The target is an M48 family metallopeptidase from Aminiphilus.

Target sequence: MKESPEFSFASATTLPFLGRHLPLTVIPPEPGTPLFRLSDERFELRRDGRDRGASLFADWCAAWLRPHIASRLPGLAEKAGVTYSGFSVRTCRSRWGSCSASGRLSFASGLAMAETDLIEYVLVHELCHRREMNHSSRFWNHVERLLPDWRSRRSRLRELSPLLRFFR

Starting antibody Fv, with binder residues marked HC (heavy chain) or LC (light chain) and numbered sequentially along each: VH: EVKLEESGGGLVQPGRSMKLSCVASGFTSKINIMNWVRQSPEKGLEWIAQIINLIVITETYYSDSVKGRFTISRDDSKSSVYLQMKNLRSEDMGIYYCTWRGADDTNWGQGTSVTVSS VL: DVVMTQTPLSLPVSLGDQASISCRSSQSIDDYFGETELHWYLQKPGQSPKLLIHRASNRASGVPDRFSGSGSGTDFTLKISRVEAEDLGVYFCSQDLEDTTTFGGGTKLELK

Here is the predicted structure of the unmutated complex.
Amino acid sequence: MKESPEFSFASATTLPFLGRHLPLTVIPPEPGTPLFRLSDERFELRRDGRDRGASLFADWCAAWLRPHIASRLPGLAEKAGVTYSGFSVRTCRSRWGSCSASGRLSFASGLAMAETDLIEYVLVHELCHRREMNHSSRFWNHVERLLPDWRSRRSRLRELSPLLRFFR
Amino acid sequence: EVKLEESGGGLVQPGRSMKLSCVASGFTSKINIMNWVRQSPEKGLEWIAQIINLIVITETYYSDSVKGRFTISRDDSKSSVYLQMKNLRSEDMGIYYCTWRGADDTNWGQGTSVTVSS
Amino acid sequence: DVVMTQTPLSLPVSLGDQASISCRSSQSIDDYFGETELHWYLQKPGQSPKLLIHRASNRASGVPDRFSGSGSGTDFTLKISRVEAEDLGVYFCSQDLEDTTTFGGGTKLELK
């Protein structure tokens, strides 16, 4: 099984996080040190984890994102006047988030690469599906009440959609 | 405004190789999606290959009809995208366009003709 | 694999006629944002395709308002309210949803 040369994580010198590009350094193996971490505004990838760099970054993104969403989502739900039955963070190559009919929310781990106001847009987007399970004008009116600049945020996030493919 | 200009087409015998070039300028985003699309009377417009610059990682994709024979690549220092075509067949004949896809628009070059003589 | 089917393959018209071209996708092509990644192109003789309509209904810059796009789900339509000579050529629809693009087979708009 061959990996594409263009997909090699080991040639990367920076990684996207919250709309920034932070340095990536490959470090020597060291027992007791995680294979992948963020320290002092720098990502560190152990050389013995190099072949797993993309999955390690995806796992790190999910781990960062879960508490961020947990801290922000209740306040946004209150402002939207809706409830939800829980959320999860998963790798997803095709969408930033989803809302089931039962009110369960799901968020792509790749959201950690986007600026925080784009993360907020996705949270509001999925919460507003608690009022409309479609993308009609009524749905967007709900989004607009919380985020008057939603069109700009949507446009910026659409430009980032290829980043979802980062996590194969 | 993104501008694209293809070159490198011409006459080639079956089984031989050819490399197409596309000079591209005017990018406003670090994420760029570039494609090769070919047009023939038999198959119409057919997407061939895509290269996506994902900030620090490059992704490539190929249609099944060319996978293993064609390679898309880029050279940012020359503002160029390439299509290396190996083991050409008569069904590869057509006009090859380089395309750029933005959030709300798409730009096409003028095309370069590839003739595979039988 | 998303298959795009255009009808008709040829559409003879007189200048001033209303023209209507259909495009059907084999599955939904709505993106995460609820927008349909369906695009329309016109290719005039000797030229490369040029974008007319993006995301089903949005006219590209410089496209006259006699062109309109509509549709949702899997069924889409391009209409020309009054055909002019400069509108003659081949029209293509495309879907652009994921990491691939597929095109319809084309509709030749030509004089009777």

Every structure here, and every rise or fall in binding, is computed rather than measured.

Think of HC Thr58→Gln with LC Leu97→Pro as a downgrade to predicted binding. Neither position holds a steady contact before or after. Elsewhere, HC Val56 leaves target Ala12 and HC Asp64 meets target Met1, but these small changes do not explain the loss. The starting design stays.

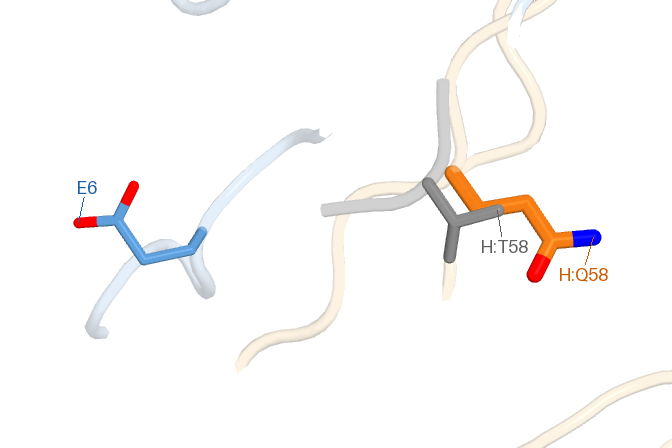
HC Thr58→Gln near target Glu6, with the old side chain gray, the new one orange and the target blue. Throughout, dashed lines are the polar contacts of just the one model drawn; the text counts only contacts that most of the models share.

The binder is changed by LC Glu35→Asp and LC Asp99→Ile. What follows for predicted binding is enhancement. The shorter LC Asp35 keeps a salt bridge to target Arg158 but loses the one to Arg154. LC Ile99 gives up a salt bridge to target Arg165 while still resting against it, and HC Ile52 gains target Pro162. Nonpolar packing may compensate for the lost charge pairs. Both substitutions are carried forward.

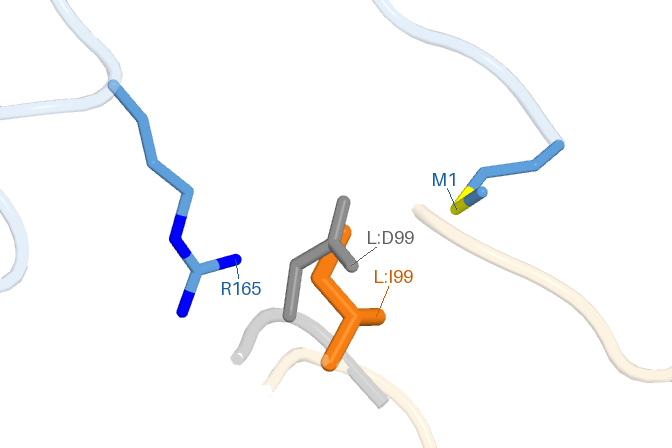
LC Asp99→Ile with target Met1 and Arg165.

The variant combining HC Lys30→Asp, Ile31→Asn, Ile33→Phe and Leu54→Ile is predicted to bind worse and is dropped. HC Phe33 settles against target Pro162, but polar HC Asn31 only grazes Leu160, where isoleucine covered Leu160, Pro162 and Leu163. HC Ile54 loses target Arg165 and Phe166, and HC Gln50 loses its hydrogen bond to Arg165. Poorer coverage of this largely hydrophobic patch is a plausible cause.

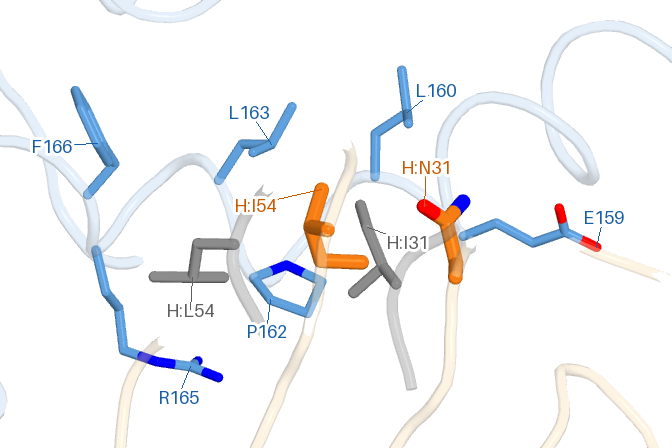
HC Leu54→Ile and Ile31→Asn beside target Leu160, Pro162, Leu163, Arg165 and Phe166.

Think of HC Lys30→Gln and Ile55→Val, with LC Asp31→Ala and Asp35→Gln, as a large downgrade to modelled binding. The complex cannot be modelled reliably, so the new contacts are unknown. Both aspartates had paired with target Arg158, and neutralizing them may remove an electrostatic anchor. Shortening HC Ile55, which lay against target Pro16, His21 and Leu163, could also contribute.

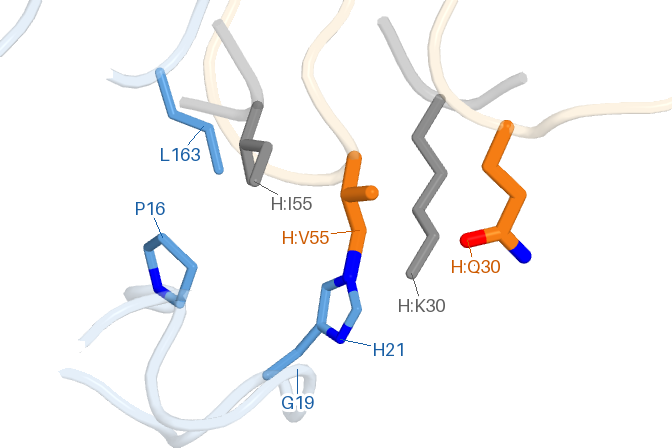
HC Ile55→Val and Lys30→Gln near target Pro16, His21 and Leu163.

The next variant carries HC Ile55→Leu with LC Tyr32→Trp, Asp35→Glu and Ile99→Asp. The expected result is impaired binding. LC Trp32 keeps tyrosine's hydrogen bond to target Glu126, adds one to the Gly97 backbone and extends to Tyr121, Val122 and Leu157. The two reversions restore salt bridges to target Arg154 and Arg165. However, HC Leu55 loses target Leu163, and HC Ile52 loses Pro162. Those losses may outweigh the gains, so the variant says little about tryptophan alone.

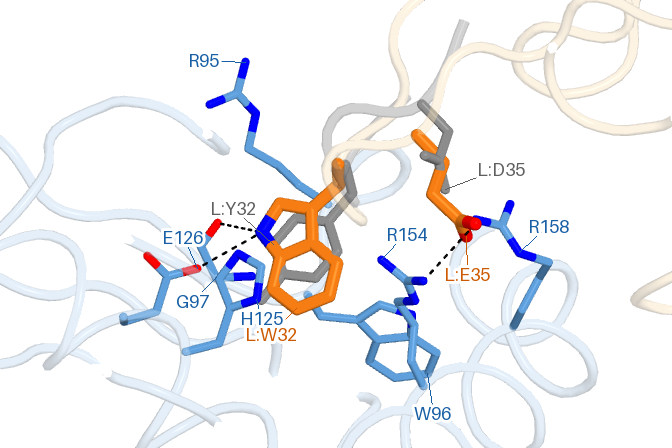
LC Tyr32→Trp and Asp35→Glu among target Trp96, Gly97, His125, Glu126, Arg154 and Arg158.

The variant with HC Ile31→Leu, Leu54→Ile, Ile55→His and Ile57→Ser is another to drop, with weaker predicted binding. HC Ile54 keeps leucine's partners this time, and HC His55 forms hydrogen bonds to target Thr14 and His21. Yet both HC Leu31 and His55 lose target Leu163, and HC Ser57 lets go of Pro5 and Phe166. The new polar contacts apparently do not repay the lost hydrophobic ones.

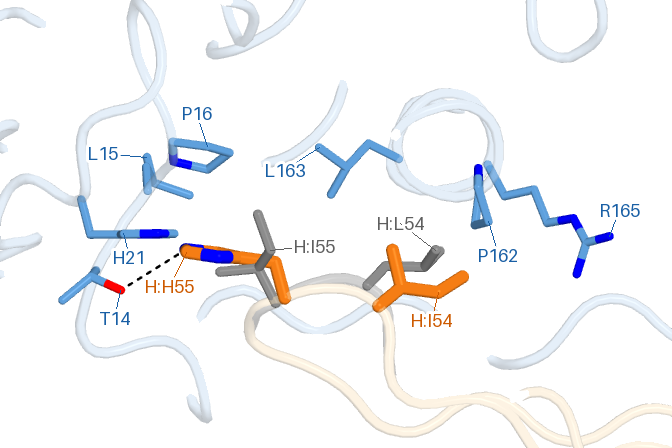
HC Leu54→Ile and Ile55→His with target Thr14, Pro16, His21, Pro162 and Leu163.

Think of HC Ile55→Tyr with LC Tyr32→Ile as a major setback to computed binding. HC Tyr55 preserves its predecessor's packing and adds a hydrogen bond to target His21. Suspicion therefore falls on LC Ile32, which retains target Arg95 and Trp96 but loses Gly97, His125 and the hydrogen bond to Glu126. Isoleucine has neither the reach of tyrosine nor a side-chain donor.

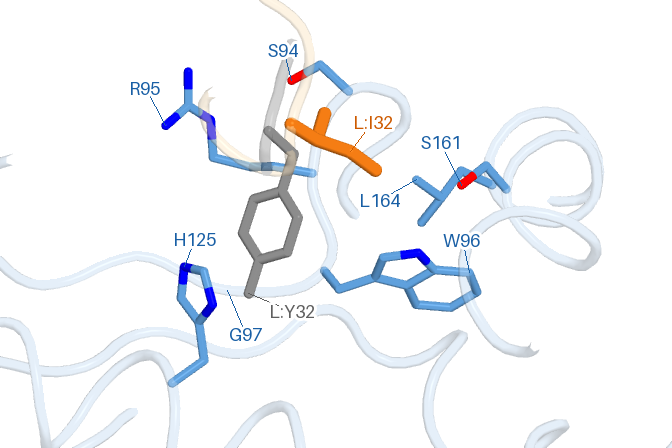
LC Tyr32→Ile beside target Arg95, Trp96, Gly97 and His125.

With HC Ile57→Ser and LC Thr36→Ser, predicted binding is enhanced. HC Ser57 exchanges target Pro5 and Phe166 for Phe7, while LC position 36 has no steady contact in either form. The contacts offer no clear reason for the gain, though a large hydrophobic residue seems dispensable at HC position 57. Both serines join the best design so far.

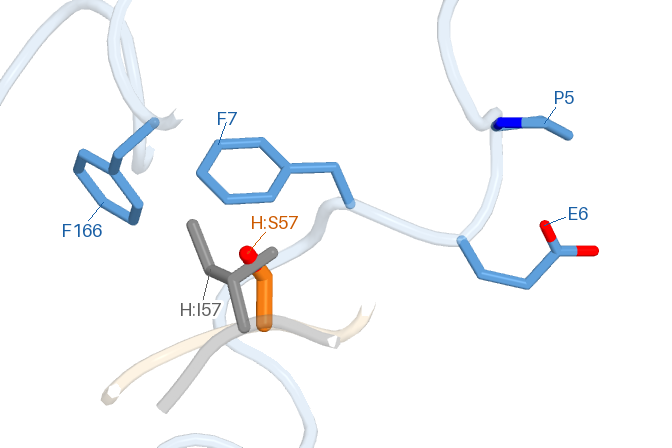
HC Ile57→Ser with target Pro5, Phe7 and Phe166.

The HC Leu54→Ile and LC Tyr32→Asp variant is predicted to bind far worse and is discarded. The binder shifts on the target, and HC Ile54 trades target Pro162 for Arg165. LC Asp32 touches target Arg95 and bonds to the Trp96 backbone, but loses His125, Glu126 and a backbone hydrogen bond to His135. A short carboxylate is probably ill suited to a pocket lined by aromatic rings and a glutamate.

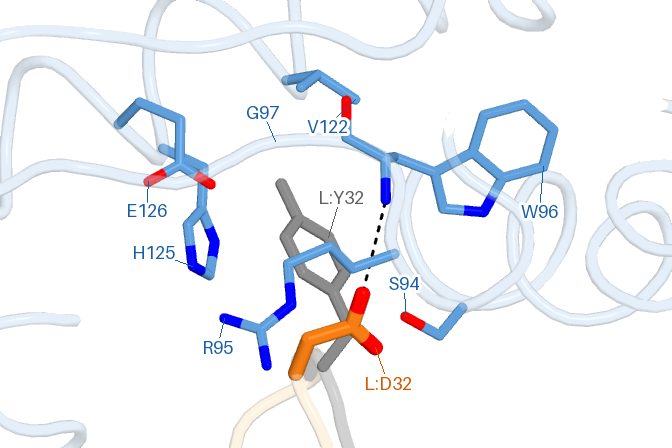
LC Tyr32→Asp near target Arg95, Trp96, His125 and Glu126.

Think of HC Glu59→Met and Ala103→Asn, with LC Tyr32→Met and Ile99→Trp, as a step down in expected binding. HC Asn103 gains hydrogen bonds to target Ser155, and LC Trp99 lies against Ser161 and Pro162. In exchange, HC Met59 replaces a salt bridge to target Arg168 with packing on Phe166, and LC Met32 loses the bond to Glu126. Either lost polar link could account for the decline.

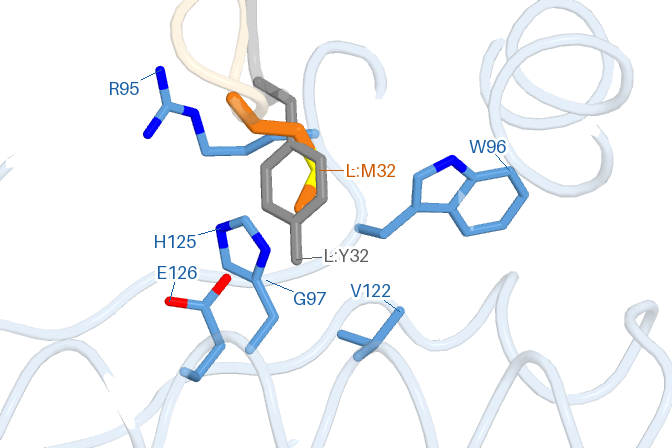
LC Tyr32→Met with target Arg95, Trp96, His125 and Glu126.

The binder is changed by LC Tyr32→Met and Ile99→Glu. What follows is a severe impairment of predicted binding. LC Glu99 forms a salt bridge to target Arg165, but LC Met32 holds only Arg95 and Trp96, and HC Leu54 loses Leu163. A flexible methionine again seems a poor replacement for a ring bearing a hydrogen-bond donor.

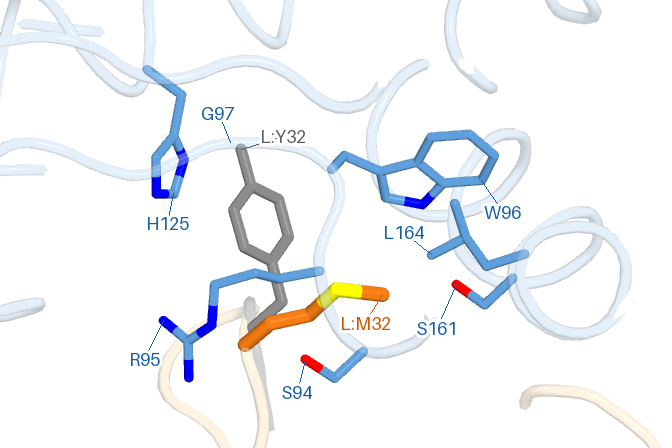
LC Tyr32→Met beside target Arg95, Trp96, Gly97 and His125.

The variant joining HC Lys30→Arg, Ile31→Ala and Asp104→Asn with LC Tyr32→Trp is a keeper, predicted to bind better. The larger ring of LC Trp32 again reaches target Tyr121, Val122 and Leu157, with hydrogen bonds to Glu126 and the Gly97 backbone. HC Ala31 keeps target Leu163, HC Arg30 has no steady partner, and HC Asn104 only brushes Arg158. HC Ile33 takes over target Pro162 from its neighbors, and HC Glu59 adds a salt bridge to Arg93. A better-filled pocket is an attractive explanation, although tryptophan is not tested alone. All four substitutions are retained.

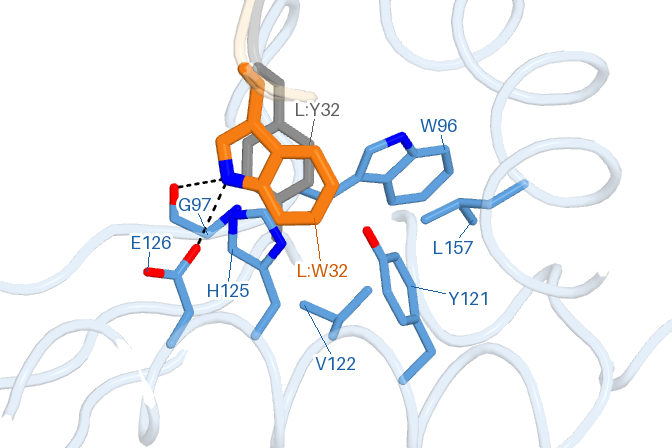
LC Tyr32→Trp among target Trp96, Gly97, Tyr121, Val122, His125, Glu126 and Leu157.

Think of HC Gln50→Glu with HC Glu59→Tyr as a steep downgrade to modelled binding. HC Glu50 loses glutamine's hydrogen bond to target Arg165 and forms no salt bridge in its place. HC Tyr59 rests on target Phe7, giving up salt bridges to Arg93 and Arg168. The binder shifts, suggesting that these polar links help position the heavy chain.

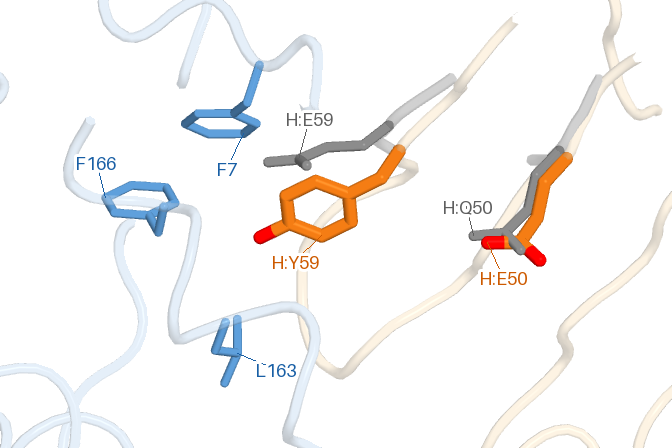
HC Glu59→Tyr and Gln50→Glu near target Phe7, Leu163 and Phe166, with the old binder laid onto the new pose.

When HC Ile33→Ser is paired with LC Phe33→Asp, predicted binding falls sharply. HC Ser33 loses target Pro162. LC Asp33 forms salt bridges to target Arg154 and Arg158 but abandons Trp96 and Leu157, while LC Asp31 and Glu37 lose their own bridges to Arg158. The added acid seems to compete with its neighbors while sacrificing hydrophobic contact. Neither substitution is kept.

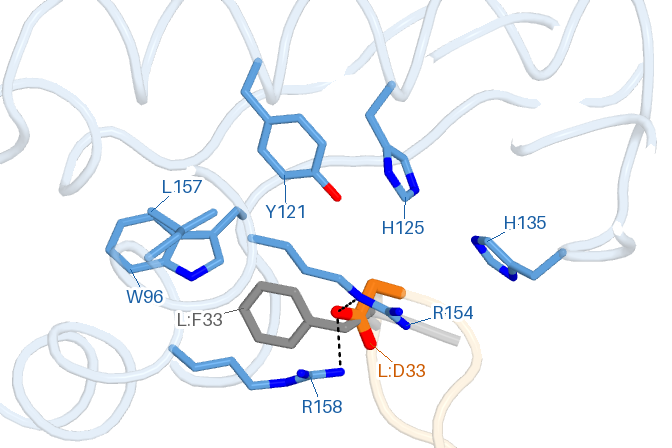
LC Phe33→Asp with target Trp96, Arg154, Leu157 and Arg158.

The best design overall carries HC Arg30, Ala31, Ser57 and Asn104, with LC Trp32, Asp35, Ser36 and Ile99. It is predicted to bind far better than the start, and its interface is modelled with confidence.

Final sequence: VH: EVKLEESGGGLVQPGRSMKLSCVASGFTSRANIMNWVRQSPEKGLEWIAQIINLIVSTETYYSDSVKGRFTISRDDSKSSVYLQMKNLRSEDMGIYYCTWRGANDTNWGQGTSVTVSS VL: DVVMTQTPLSLPVSLGDQASISCRSSQSIDDWFGDSELHWYLQKPGQSPKLLIHRASNRASGVPDRFSGSGSGTDFTLKISRVEAEDLGVYFCSQDLEITTTFGGGTKLELK

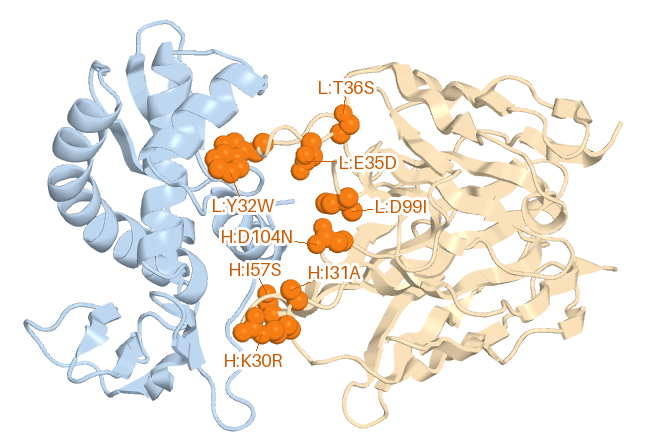
The whole final complex, with the target pale blue, the binder pale orange and side chains that differ from the start as orange spheres.

The predictions favor a large aromatic hydrogen-bond donor at LC position 32, tryptophan or tyrosine, lying against target Trp96 and His125 and reaching Glu126. Beside it, they favor LC Phe33 against target Trp96 and Leu157, with the acidic LC Asp31, Asp35 and Glu37 around target Arg158. On the heavy chain, they favor aliphatic HC Ile33, Leu54, Ile55 and Val56 over the target's Pro162, Leu163 and Phe166 patch, supported by HC Gln50 at target Arg165 and an acid at HC position 59 facing Arg93 and Arg168. Small residues are tolerated at HC positions 31 and 57.

Because substitutions come in groups, individual preferences remain inferences. The variants predicted to fare poorly argue against nonaromatic residues at LC position 32, neutralizing the acids around target Arg158, and trading hydrophobic packing for extra salt bridges or hydrogen bonds.